Biochemist: What is the target, and where does the binder sit?

Structural biologist: The target is D108-specific protein. A 75-residue, three-helix minibinder lies against a largely nonpolar helical face and its neighbouring strands and loops. All structures and binding outcomes here are computed, not measured.

Biochemist: The target sequence is: MKKSKLLISTIISLFVLTASSVNHAQEKDFDPEVAADAVLRSAGIDPDKSVANKAPASGFWTCHGIRMHMGVDMGSWTDLDTGELYTQIETGQIDEQDKDEKIKGTDYLYALTRNPAVIKYFIVDKSGKNLYIRDDVNIFKTYKCKRN

The starting binder, our current lead, is: QHISLTDKEFEELMAFLKENFAQMLKEAKGSPEGMQEVKDLITKRRDYAAEVGPGDKNMVQVHTFLDILLEKTPN

Here is the predicted structure of the unmutated complex.
């Protein structure tokens, strides 16, 4: 049966529950990047030569103590310590007319998916490669994120 | 609306996703249209995990895996 792309969304819900009888040696530390690389390598694709269209500010960051993964299209990010997901709700431009802003570029607003009243703000500078998180209280204060 | 996975269910789901996407990528190699179809499926599964999985450590790892797979899948 090679119609697997038609069945995958239902399989996540249904076949996980029905196929759960297998006992495998379990490692406690799952690494999603290692898993993705293994899939690509088994398909004969070198994951280190990927040139997929991705936002330059996507990937793994630590932003003012938050360990996170920013999605390839900037559309969502995951807090790696809490397991919570944030979804983009708005973008804006920060230019020279914005006198109170130290960082010019693109402002990204994310809502916590489980409680959309909780908002996190990021700035990507004009280079597109540097990510900043705004302070939760004083939004004009920013912290430069460190790429992991 | 929300899905929570035991560690065993997570391992079984990951094994299934890894095998299926590896096979689809093998079949699509050398076909730009085929590669786009696989990328569209990865995207749909990532978005579903994002819809139903917030707050569950294992579902967040599924989401992150699919996002990285999409990032690294060539055209």

Are glutamine in place of Phe10, asparagine in place of Glu11 and tryptophan in place of Asp67 a gain or a loss?

Structural biologist: A predicted loss, with no reliable pose. In the lead, Phe10 touches target Phe30, and Asp67 hydrogen-bonds to the backbone of target Val72. Either contact may suffer, while Glu11 only grazes the target.

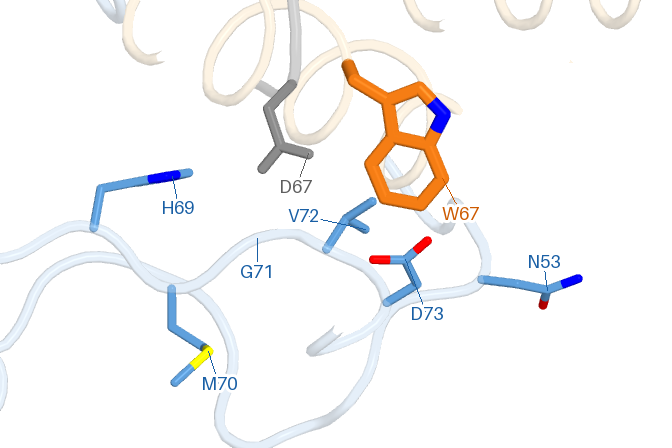
Tryptophan (orange) in place of Asp67 (gray), with target residues including His69, Gly71 and Val72 in blue. Throughout, dashed lines are the polar contacts of just the one model drawn; the text follows the consensus of the predictions, so the two can differ.

Biochemist: Would phenylalanine in place of Ala22 and asparagine in place of Ile68 make the binder better?

Structural biologist: Probably not; it is predicted to be far worse, with no dependable placement. Ile68 nestles against target Pro32, Glu33, Ala36, Phe60 and His69, where polar asparagine probably fits poorly. Phenylalanine might also crowd the target helix that Ala22 skims.

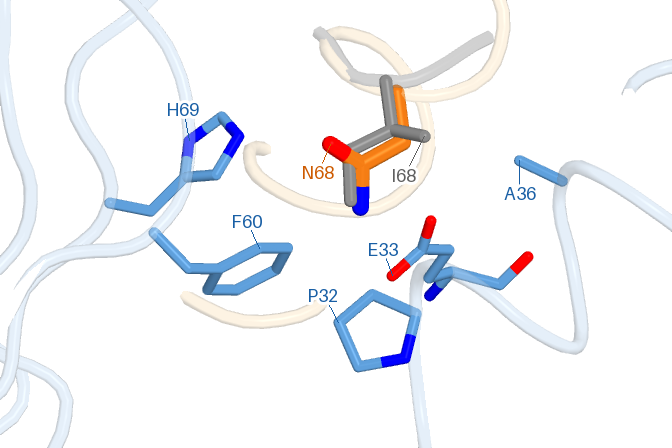
Asparagine in place of Ile68, by target Pro32, Ala36 and Phe60.

Biochemist: What happens to affinity with methionine in place of both Lys18 and Gln61?

Structural biologist: Predicted affinity rises, making this the current lead. In a shifted pose, Met18 keeps lysine's contact with target Val39 and adds Ile11 and Ala35. Met61 keeps target Phe30 and adds Pro32. Flexible, nonpolar chains plausibly suit this greasy surface, though neither mutation can be credited alone.

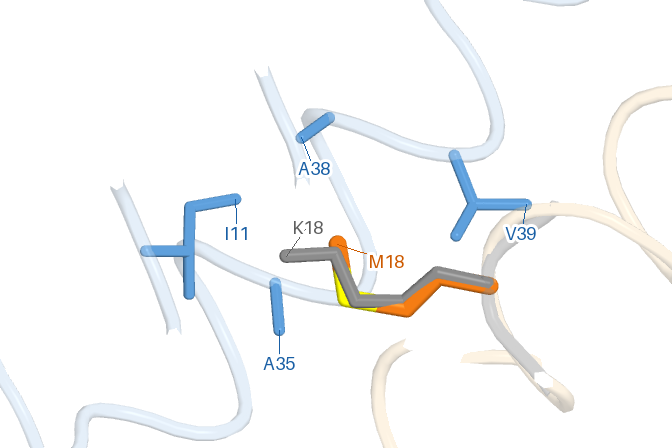
Methionine in place of Lys18, by target Ile11, Ala35 and Val39.

Biochemist: Does binding get worse or better with glutamate in place of Gly55?

Structural biologist: Better, the prediction says, so it is kept. This loop position trades a backbone hydrogen bond with target Gly83 for packing against target Arg114, whose positive charge may suit glutamate. The binder shifts, its Arg46 regaining a salt bridge to target Asp73 and its Pro54 backbone hydrogen-bonding to target Thr113.

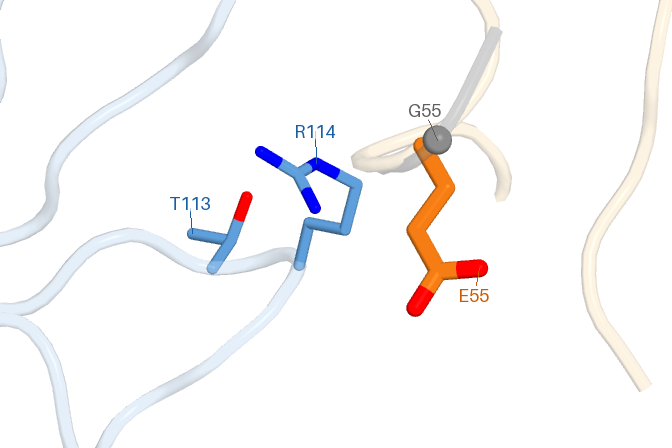
Glutamate in place of Gly55, by target Thr113 and Arg114.

Biochemist: Do threonine in place of Ile3 and serine in place of Leu13 reduce affinity?

Structural biologist: Yes, modelled affinity drops sharply, and the pose moves. Neither position holds a steady target contact before or after, so contacts don't explain it. Losing nonpolar side chains might loosen the binder's own fold.

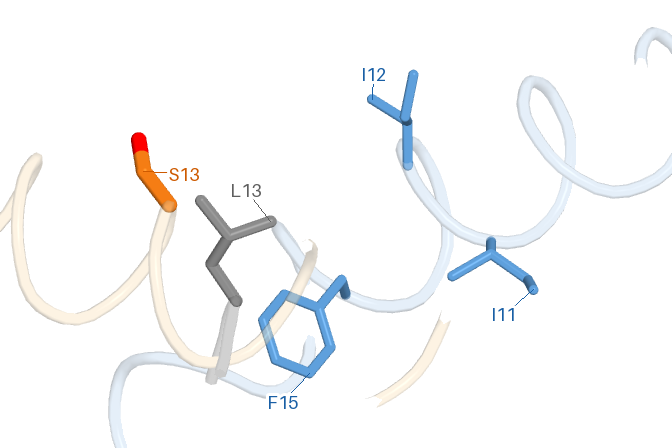
Serine in place of Leu13, with target Ile11, Ile12 and Phe15.

Biochemist: Are proline in place of Asp7 and valine in place of Arg46 a gain or a loss?

Structural biologist: A large predicted loss, leaving the pose uncertain. Valine cannot reproduce the salt bridge from the binder's second helix to target Asp73. Asp7 hardly meets the target, but proline could disturb the first helix.

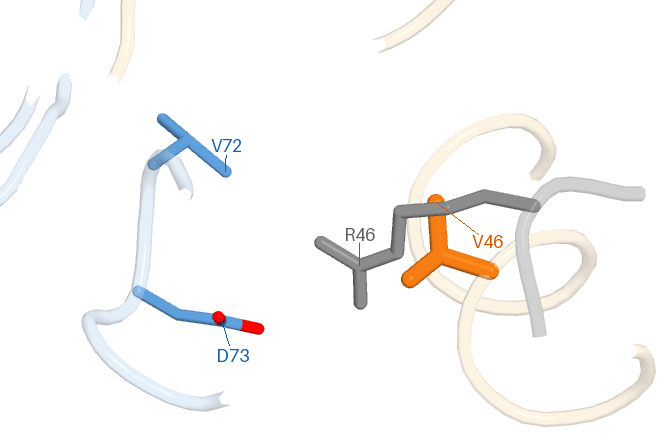
Valine in place of Arg46, by target Val72 and Asp73.

Biochemist: Would aspartate in place of Ser31 and phenylalanine in place of Lys44 improve the binder?

Structural biologist: Probably, yes; the prediction improves, and both join the current lead. Neither loop position 31 nor second-helix position 44 steadily touches the target in either design, so the contacts offer no explanation.

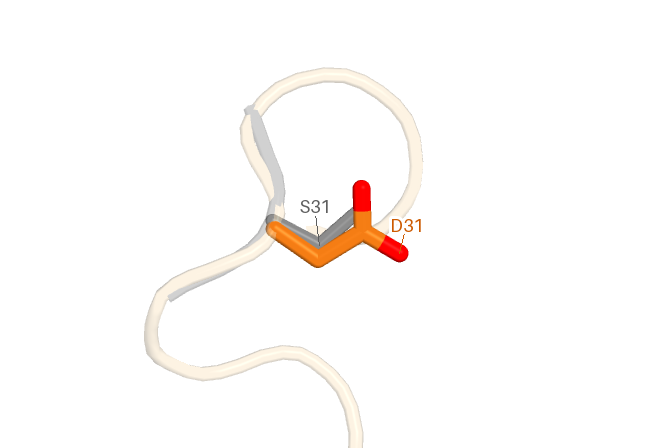
Aspartate in place of Ser31, with no target residue close enough to draw.

Biochemist: What happens with valine in place of Met18, tyrosine in place of Gln23 and histidine in place of Leu70?

Structural biologist: Computed affinity falls steeply, and no clear pose emerges. Shorter valine may not reach target Ala35 and Val39, and histidine may replace leucine poorly against target Val72. Gln23 has no lasting contact to lose.

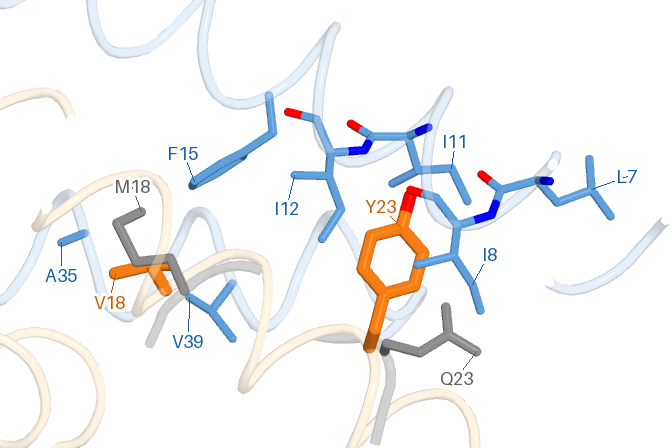
Valine in place of Met18 and tyrosine in place of Gln23, with target Ile11, Ala35 and Val39.

Biochemist: Is binding worse or better with serine in place of Glu19, asparagine in place of Arg46 and proline in place of Lys72?

Structural biologist: Far worse, by prediction, with no trustworthy pose. Glu19 lacks a steady partner, but Arg46 pairs with target Asp73, and Lys72 with target Glu33 and Asp37. Neutral replacements forfeit those salt bridges, and proline probably distorts the binder's third helix.

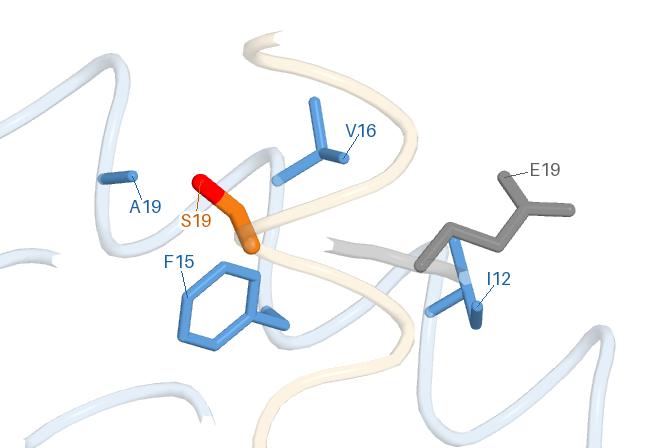
Serine in place of Glu19, with target Ile12, Phe15 and Val16.

Biochemist: Do aspartate in place of Glu19 and tyrosine in place of Leu70 reduce affinity?

Structural biologist: Yes, predicted affinity decreases greatly. Position 19 stays unengaged, while Tyr70, perhaps too bulky, loses leucine's contact with target Val72. The binder shifts, losing its salt bridge to target Asp73 and hydrogen bonds to target Thr82 and Thr113.

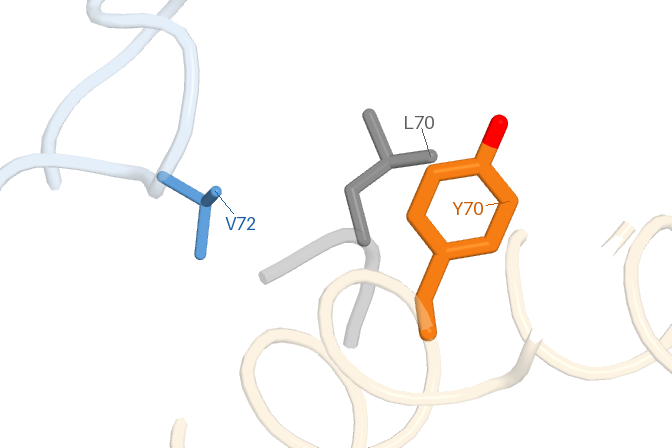
Tyrosine in place of Leu70, with target Val72.

Biochemist: Is isoleucine in place of Met35 a gain or a loss?

Structural biologist: Seemingly neither; the prediction is a wash, and the lead stands. Met35, in the second helix, only brushes target Ile45, so there is probably little to lose when isoleucine makes no steady contact.

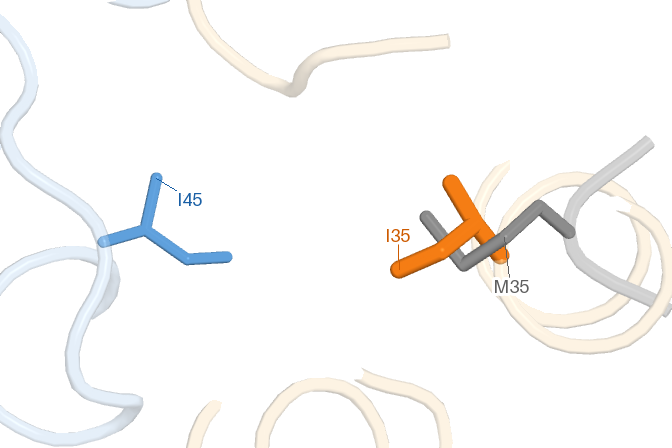
Isoleucine in place of Met35, with target Ile45.

Biochemist: Would lysine in place of Arg46 and arginine in place of Asp67 make the binder better?

Structural biologist: Probably not; it is modelled as far worse, without a settled pose. Lysine keeps the charge but may reach target Asp73 less well. Arg67 brings bulk and reversed charge where aspartate fits against target His69, Gly71 and Val72.

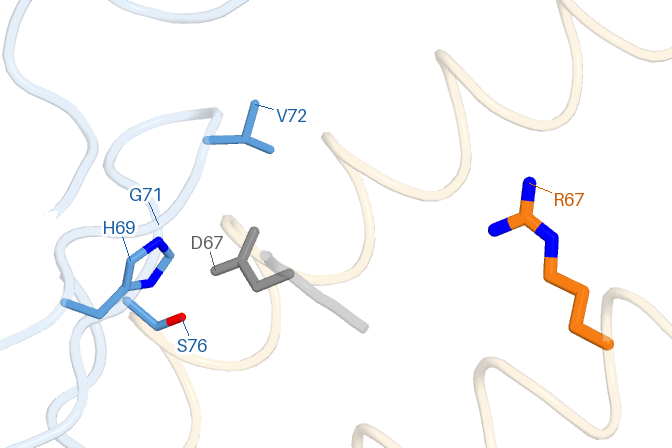
Arginine in place of Asp67, by target His69, Gly71 and Val72.

Biochemist: What happens to affinity with phenylalanine in place of Met14 and leucine in place of Ile68?

Structural biologist: It is expected to fall sharply. Phe14 keeps target Phe30 and adds Ala35, but Leu68 loses target Ala36, and hydrogen bonds elsewhere disappear. Both mutations preserve nonpolar character, suggesting that shape matters at one position or both.

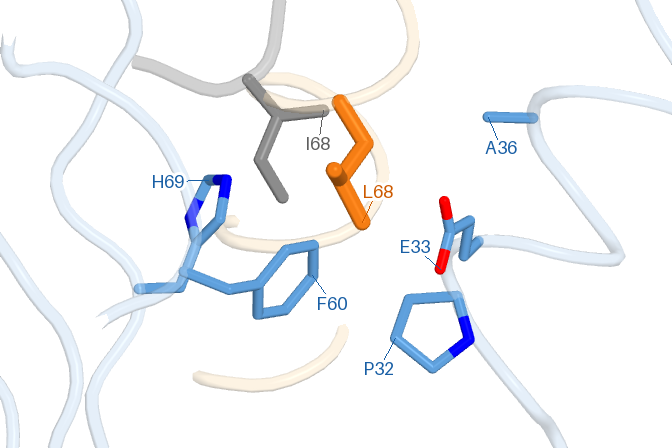
Leucine in place of Ile68, with target Pro32, Ala36 and Phe60.

Biochemist: Is binding worse or better with proline in place of Met61, methionine in place of Phe65 and tyrosine in place of Leu69?

Structural biologist: Much worse, in the prediction, and the placement is unresolved. These third-helix residues cover target Phe30, Pro32, Ala35, Ala36, Val39 and Leu40. Proline may kink the binder's helix while the others reshape its packing face.

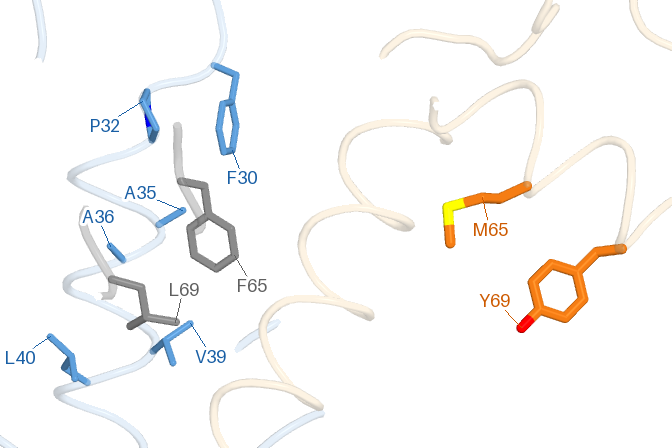
Tyrosine in place of Leu69 and methionine in place of Phe65, by target Ala36, Val39 and Leu40.

Biochemist: Do isoleucine in place of Met35, glutamine in place of Glu37 and leucine in place of Arg45 reduce affinity?

Structural biologist: No, predicted affinity increases, and this becomes the current lead. Leu45 packs against target Ile11, where arginine had no steady contact. Gln37 grazes target Met1, and Ile35, neutral alone, stays unengaged. The pose shifts, bringing binder Leu13, Phe16 and Met24 onto target Leu14, Thr10 and Leu7. Covering this nonpolar target helix may explain the combined gain.

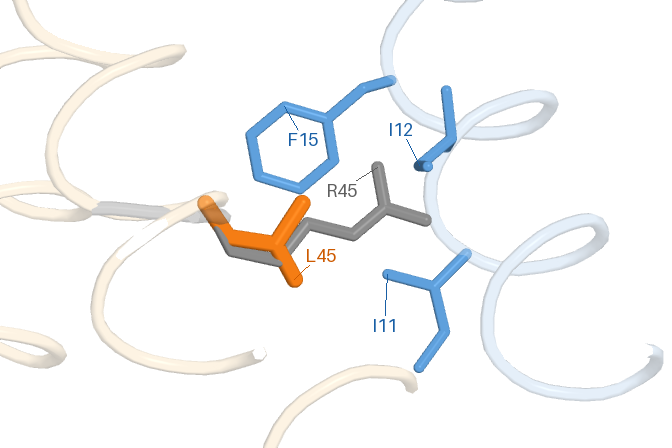
Leucine in place of Arg45, by target Ile11, Ile12 and Phe15.

Biochemist: Are leucine in place of Asp7, tyrosine in place of Phe16 and phenylalanine in place of Leu41 a gain or a loss?

Structural biologist: A large computed loss. These positions give up target His24, Thr10 and a faint touch on Ile11, respectively. The binder moves, and new contacts apparently fail to compensate for its Phe10 and Met14 leaving target Phe30.

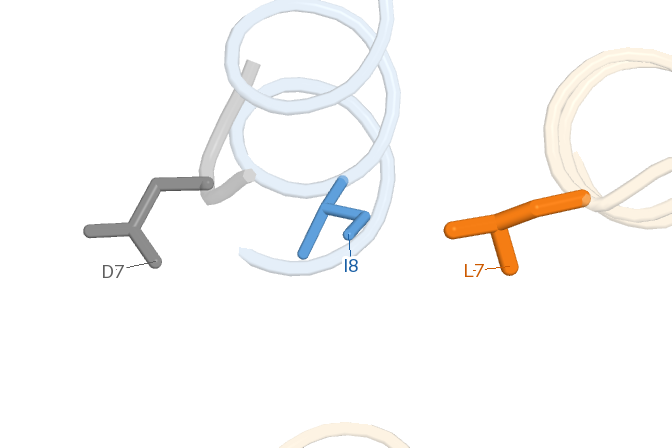
Leucine in place of Asp7, by target Ile8.

Biochemist: Which design is best overall?

Structural biologist: The one carrying Met18, Asp31, Ile35, Gln37, Phe44, Leu45, Glu55 and Met61. It is predicted to bind far better than the start, with a confidently modelled interface: QHISLTDKEFEELMAFLMENFAQMLKEAKGDPEGIQQVKDLITFLRDYAAEVGPEDKNMVMVHTFLDILLEKTPN

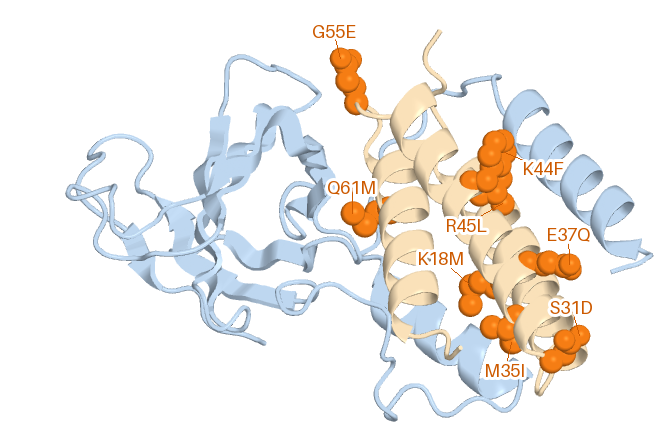
The final complex, with the target pale blue, the binder pale orange and mutated side chains as orange spheres.

Biochemist: What does this target want from a binder?

Structural biologist: The predictions favor a nonpolar centre, with binder Phe10, Met14, Met18, Met61, Phe65, Ile68 and Leu69 covering the target from Phe30 to Leu40. Leucines at binder positions 13 and 45 suit the target's N-terminal helix, and Leu70 suits target Val72.

Around that, they favor positive Arg46 and Lys72 facing target acids, small Asp67 at the backbone of target Val72, and Glu55 beside target Arg114. They disfavor helix prolines, lost salt bridges, polar or reshaped central side chains, and extra bulk at binder positions 67 and 70, though these warnings come from combined mutations.